The target was a tail assembly chaperone from Aureimonas endophytica, or possibly one domain of it: MDISAFRRDSSSLENGMWVEAIPGPDLKPIEGLSLKVRGTDSDAYAFALSRKQLAADGADLEADGSIKPEAMLRIRQELLHEVVLLDWSGLTSGEEKVGYDPDLARQWLLNPDYRDFQDLVQRAAGIANRRVREKTEAAVKN

The starting design was a 66-residue minibinder: DPVERIREKMRKLREDFLEEYDELYDIAEENGGSENVPIVLEDIVEKFEKRFNMYLFSLERVERRQ

Co-folded model of the target and the binder:
């Protein structure tokens, strides 16, 4: 057994990759939009999630010691803008092109009115995970 | 009983996951099926897994205190 069969390409997963044709709410790919995302299988995501879980305290906890549902949602939203979403191309507001801006990303990803965008970013991160898995599987089989 | 309350939340989480799973297939049927169902299903499964693990951490913490 060659040791390379157990190697994953973690570089693109940790540094992020551009993802296109992300399925929208109707399951159809969204044309003309690309997101640069770090996958949720990345070490960066795992470490950030662990830090947020360990930091949960009184205001984030129910009386039984479990994390509140609203804190779980906030953690997801924070990770999307802090770790997952790195860049975009093809967004407009009205007729104006909107370039990537970390402050805009934070505003949209923490705002419940933009849940569909949050789901889209999460979906892109899952596609990034899948591309790394499929690349590894193809290399082993060849 | 904090342990049982957390277990009830985990059961509700499972019920919510199954509802979201069914909704995915309803959307697929309304749109004539979709090759993207596996991609979106992985997203739903991951959301469930992350929340479930948060409750597991809580449950282990509470059990150690007892």
């Amino acid at each position: 057994m060659d040791i390379s069969a157990f190697r994953r390409d973690s570089s693109s997963l940790e540094n992020g990759m551009w993802v296109e044709a992300i399925p929208g709410p109707d399951l159809k790919p969204i044309e003309g939009l690309s997101l640069k995302v770090r996958g949720t299988d990345s070490d960066a995501y795992a470490f950030a999630l662990s830090r947020k879980q360990l930091a949960a305290d009184g205001a984030d906890l129910e009386a039984d010691g479990s994390i509140k549902p609203e804190a779980m949602l906030r953690i997801r939203q924070e990770l999307l803008h802090e770790v997952v979403l790195l860049d975009w191309s093809g967004l407009t507001s009205g007729e104006e092109k909107v370039g990537y801006d970390p402050d805009l990303a934070r505003q949209w990803l923490l705002n419940p009115d933009y849940r569909d965008f949050q789901d889209l970013v999460q979906r892109a991160a899952g596609i990034a995970n899948r591309r790394v898995r499929e690349k590894t599987e193809a290399a082993v089989k060849n | 009983d904090p342990v049982e309350r957390i277990r009830e939340k985990m059961r509700k989480l499972r019920e919510d996951f199954l509802e979201e799973y069914d909704e995915l297939y309803d959307i697929a049927e309304e749109n004539g099926g979709s090759e993207n169902v596996p991609i979106v299903l992985e997203d739903i499964v991951e959301k469930f897994e992350k929340r479930f693990n948060m409750y597991l951490f809580s449950l282990e913490r509470v059990e150690r205190r007892q």

The binder's first helix met the target's loop at D64 and S66 and, farther along, target L27. Its second helix crossed the target's nonpolar L49, I67, M72 and I75 and reached its basic R130 and R133. All structures and binding effects here were model predictions, and experiments might show otherwise. Each variant was built from and compared with the best design so far, called the parent sequence.

The first variant, M54→Y, replaced a second-helix methionine nestled among target Q53, I67, M72 and I75. It was predicted to diminish binding. No reliable pose emerged, but a rigid, polar-tipped ring may have suited this largely nonpolar pocket less well than a flexible chain.

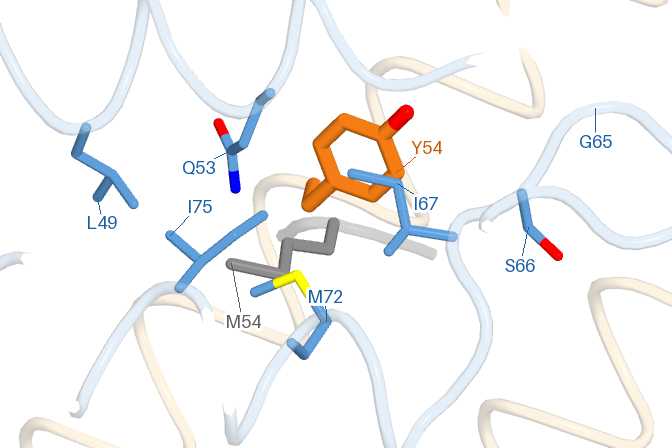
Binder M54→Y, with the old side chain gray, the new one orange, and target residues including Q53, I67, M72 and I75 blue. Here and below, any dashes link polar atoms that lie close in one sampled model; some don't hold up in repeat predictions, and the text doesn't count them.

R61→F changed an arginine late in the second helix that grazed target L54. Predicted binding diminished sharply. The variant could not be placed with confidence, and that slight original contact did not explain the loss.

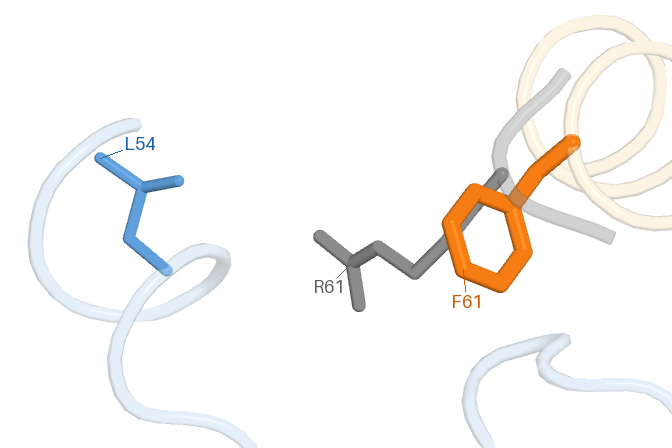
Binder R61→F beside target L54.

V37→W, E42→I and R61→M came together in the second helix. Binder V37 and R61 had brushed target L27 and L54, respectively, while E42 formed salt bridges with target R130 and R133. The combination was predicted to diminish binding greatly and gave no dependable pose. Losing the charge pairing was a plausible cause, though it was not isolated.

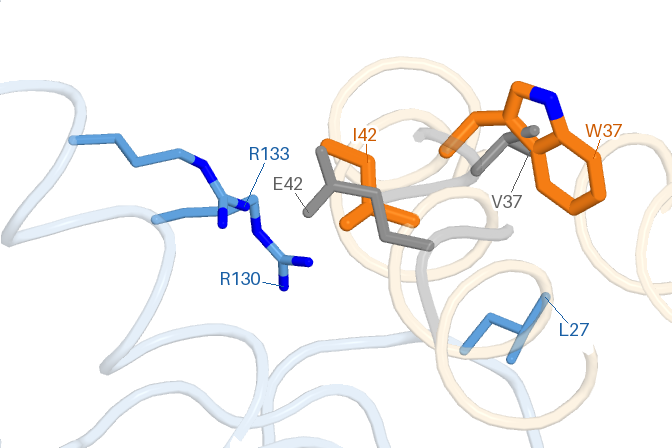
Binder E42→I and V37→W with target L27, R130 and R133.

Y55→L replaced a second-helix tyrosine resting against target S66 and M72. Modelled binding diminished steeply, leaving the pose uncertain. Leucine perhaps could not substitute for the long, hydroxyl-bearing ring.

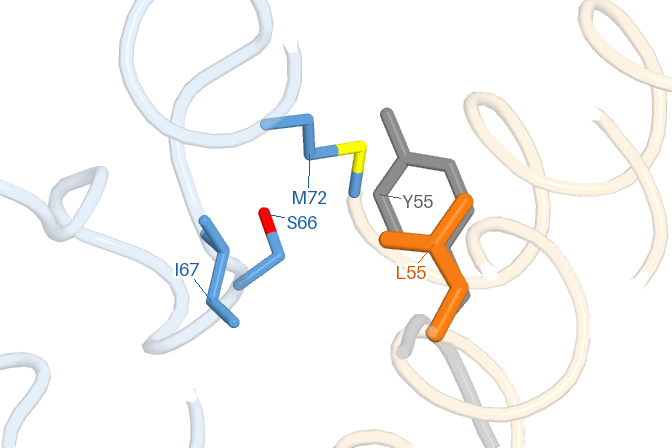
Binder Y55→L, overlaid on the parent's pose, with target S66, I67 and M72.

The next variant combined K9→T in the first helix with P38→Y and I39→W in the second. Binder K9 had a salt bridge to target D64 and a hydrogen bond to S66; P38 skimmed target R130, and I39 lay against target I127. Together they were predicted to diminish binding substantially. Without a trustworthy pose, lost charge pairing and aromatic crowding both remained possible reasons.

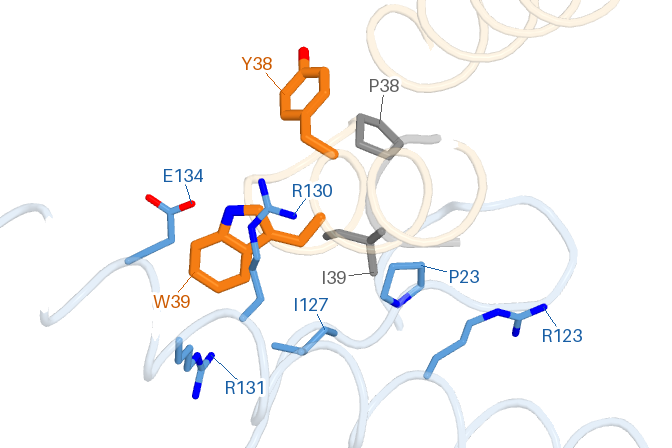
Binder I39→W and P38→Y near target P23, R123, I127 and R130.

R5→M, I6→G and A28→F all fell in the first helix, where R5 touched target D64, I6 touched target D64 and S66, and A28 just reached target L27. Computed binding diminished greatly, with no clear pose. Glycine might have loosened the helix, but the replacements' effects could not be separated.

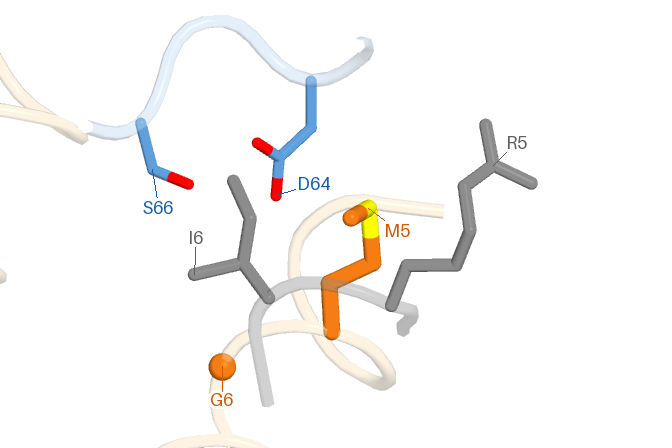
Binder R5→M and I6→G with target D64 and S66.

I27→Q changed a first-helix isoleucine lying against target D26 and L27. This was predicted to boost binding, and the variant became the parent sequence. Glutamine kept the contact with target L27 and hydrogen-bonded to the backbone of target P25, suggesting that an amide suited this loop's available polar groups.

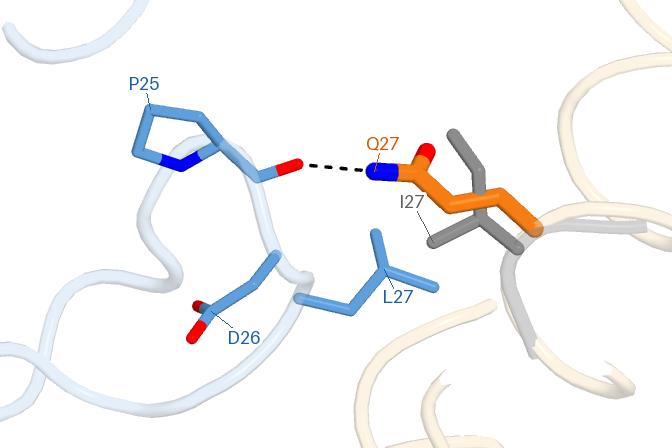
Binder I27→Q with target P25, D26 and L27.

K47→Q replaced a second-helix lysine that had no lasting target contact. It brought a predicted boost in binding and was kept. Glutamine lightly touched target R76 and Q122, so removing a positive charge near arginine may have helped. Among other shifts, binder D43 gained a salt bridge to target R123, while binder L24 lost contact with target L27.

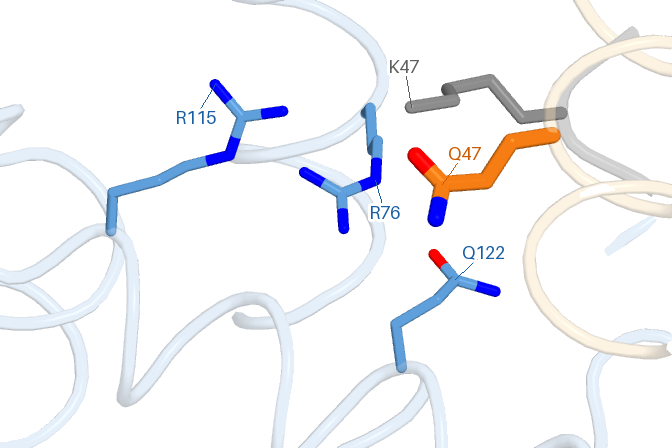
Binder K47→Q with target R76, R115 and Q122.

One turn along, K50→V replaced a lysine lying against target Y45 and L49. Valine was predicted to boost binding and joined the parent sequence. It retained the L49 contact, and binder N31 gained a hydrogen bond to the backbone of target D26. A small nonpolar group probably covered this patch without the cost of burying a charge.

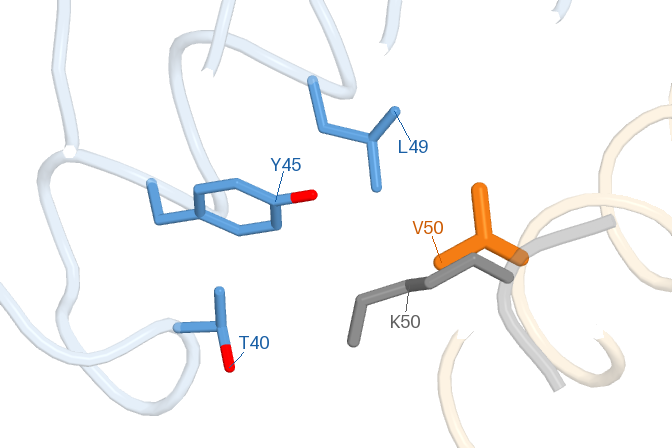
Binder K50→V with target T40, Y45 and L49.

F57→I removed a second-helix ring that leaned on target Q53 and L54. In this parent sequence, it was predicted to diminish binding severely. The pose was unresolved, so any role for the ring's broader surface remained tentative.

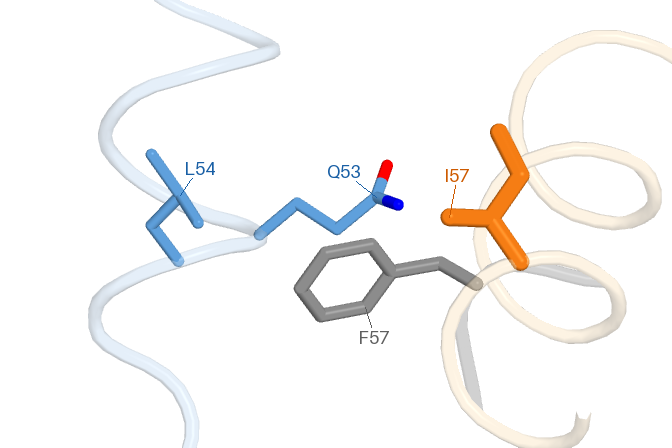
Binder F57→I, overlaid on the parent's pose, with target Q53 and L54.

Y55→F removed only the hydroxyl from the tyrosine against target S66 and M72. Predicted binding diminished sharply. Phenylalanine kept both contacts, although binder N31 lost its hydrogen bond amid other distant shifts. Together with the leucine result, this suggested that the hydroxyl mattered, but the contacts did not show why.

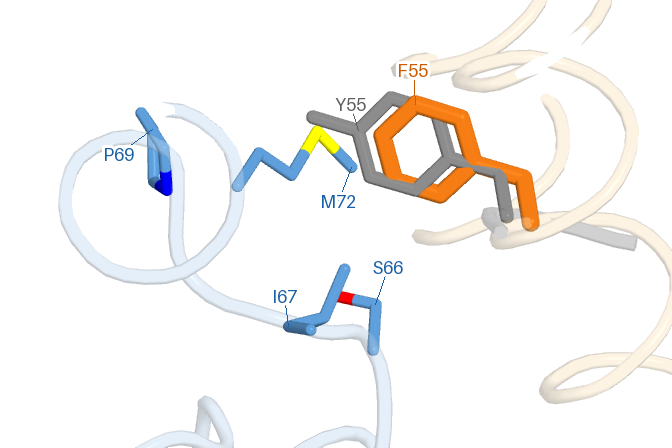
Binder Y55→F with target S66, I67, P69 and M72.

A28→G, N36→G and E46→F spanned both helices. Binder A28 had grazed target L27, N36 had touched target P23 and hydrogen-bonded to the L27 backbone, and E46 had touched and hydrogen-bonded to target T40. The trio was predicted to boost binding, and all three were carried forward. The glycines made little or no contact, while F46 lay against target T40 and Y45. Aromatic packing may have outweighed the lost hydrogen bonds, though no single replacement could be credited.

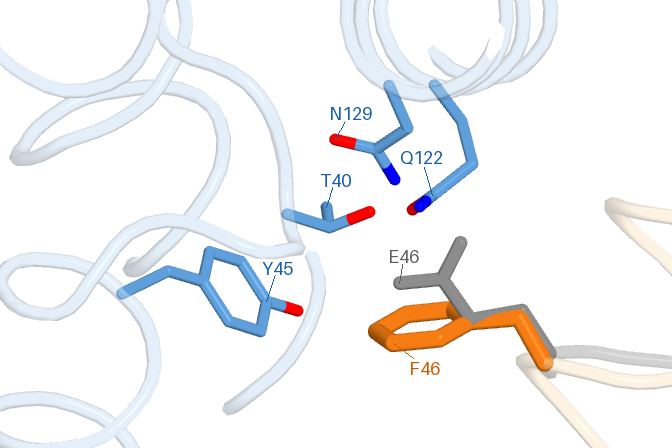
Binder E46→F with target T40, Y45, Q122 and N129.

I44→N altered a second-helix residue with no persistent target contact. It was predicted to diminish binding heavily, and no reliable pose was found. Interface contacts offered no explanation; asparagine may instead have disturbed the binder's own helix or nonpolar core.

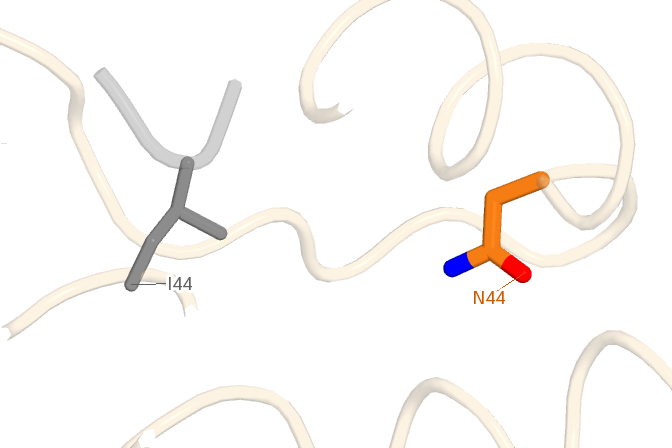
Binder I44→N, overlaid on the parent's pose, with no target residue close enough to draw.

F46→H, R51→Y and M54→F changed the middle of the second helix. Binder F46 had contacted target T40 and Y45, R51 target M72, and M54 the pocket of target Q53, I67, M72 and I75. Modelled binding diminished. All those contacts survived, and F54 also reached target L49, but binder S58 lost its hydrogen bond to the target I67 backbone. As with M54→Y, a ring may have fitted the pocket poorly, though the other replacements could have contributed.

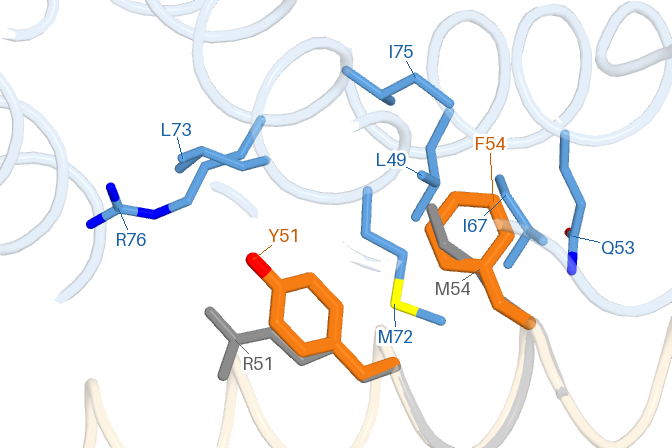
Binder M54→F and R51→Y near target L49, Q53, I67, M72 and I75.

Another second-helix variant joined P38→K, F46→H and V62→A, at positions that had respectively brushed target R130, rested on T40 and Y45, and touched G65. Predicted binding was essentially unchanged, so the parent sequence stayed. Histidine kept both partners, lysine still grazed R130, and alanine lost contact, while binder E35 gained a salt bridge to target R130. Either ring seemed acceptable at position 46, unless opposing effects cancelled.

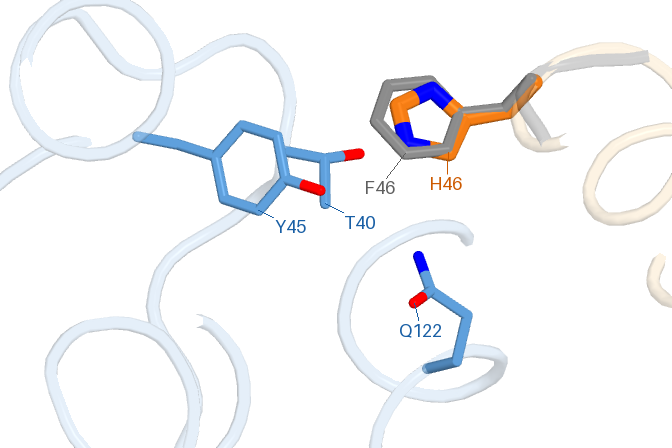
Binder F46→H with target T40, Y45 and Q122.

G33→A changed a residue in the binder's connecting loop that lacked steady target contact. Computed binding held about level, and the replacement was not kept. Alanine found no partner either, which probably explained the indifference.

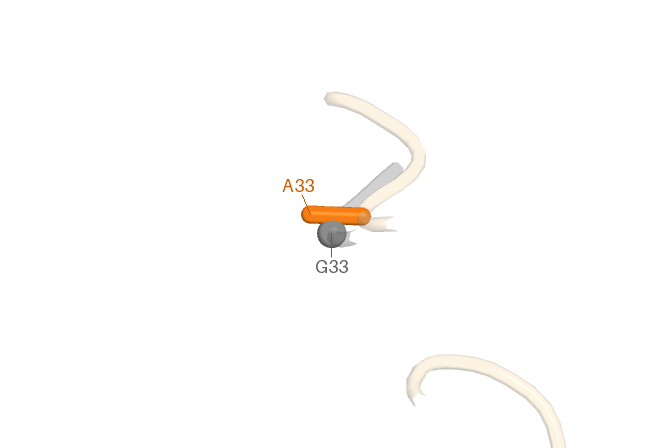
Binder G33→A, with no target residue close enough to draw.

F57→I was then tried in the parent sequence carrying G28, G36 and F46, where the ring still leaned on target Q53 and L54. This time predicted binding hardly moved, and F57 stayed. Isoleucine kept only Q53, while binder R61 traded its hydrogen bond to the target G65 backbone for bonds to the L54 and A56 backbones. These may have compensated; the cost of the replacement apparently depended on the surrounding sequence.

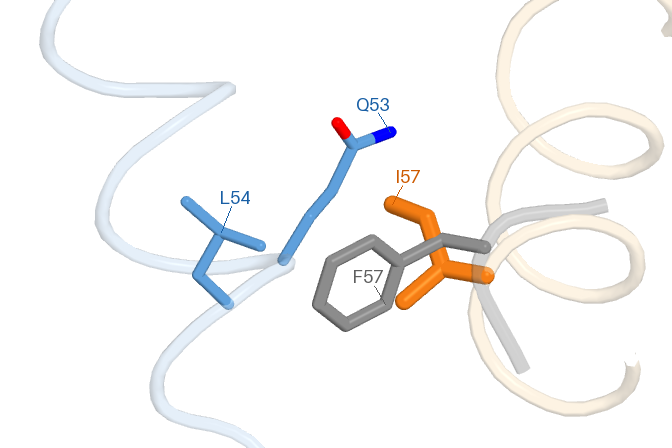
Binder F57→I with target Q53 and L54.

R5→S shortened a first-helix arginine lying against target D64. Binding was predicted to remain much the same, and the parent sequence was retained. Serine kept the contact and added a hydrogen bond to D64, perhaps offset by binder S58 losing its bond to the target I67 backbone.

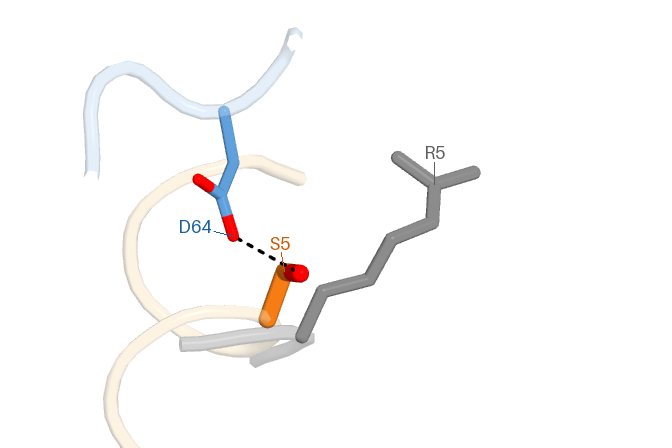
Binder R5→S beside target D64.

The best design carried I27→Q, A28→G, N36→G, E46→F, K47→Q and K50→V, which together were predicted to boost binding greatly over the start: DPVERIREKMRKLREDFLEEYDELYDQGEENGGSEGVPIVLEDIVFQFEVRFNMYLFSLERVERRQ

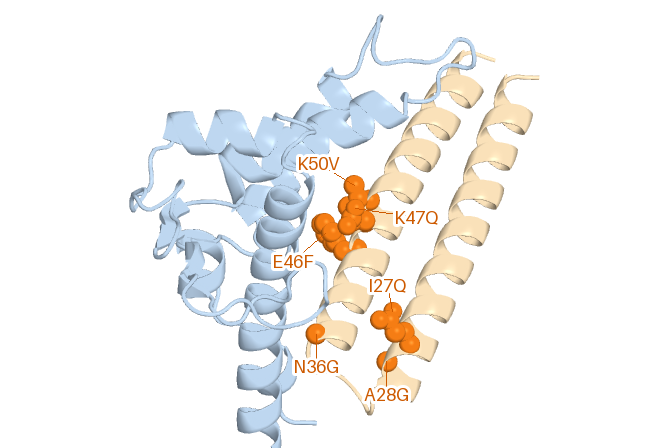
The final complex, with the target pale blue, the binder pale orange, and side chains that differ from the start as orange spheres.

The predictions favored a second helix presenting flexible, nonpolar M54 to the target pocket around I67, M72 and I75, with tyrosine at 55 against target S66 and M72. They preferred uncharged residues to lysine at binder positions 47 and 50: glutamine near target R76 and valine on target L49. Glutamine also suited binder position 27, and a ring at 46 against target Y45 was favored in company with the two glycines.

The best design kept binder K9 paired with target D64, and binder E42 with target R130 and R133, although neither pairing was tested alone. The predictions argued against rings at binder positions 54 and 61, leucine or phenylalanine at 55, and asparagine in place of nonpolar I44. Phenylalanine remained the safer choice at 57, where isoleucine was tolerated in only one of two parent sequences.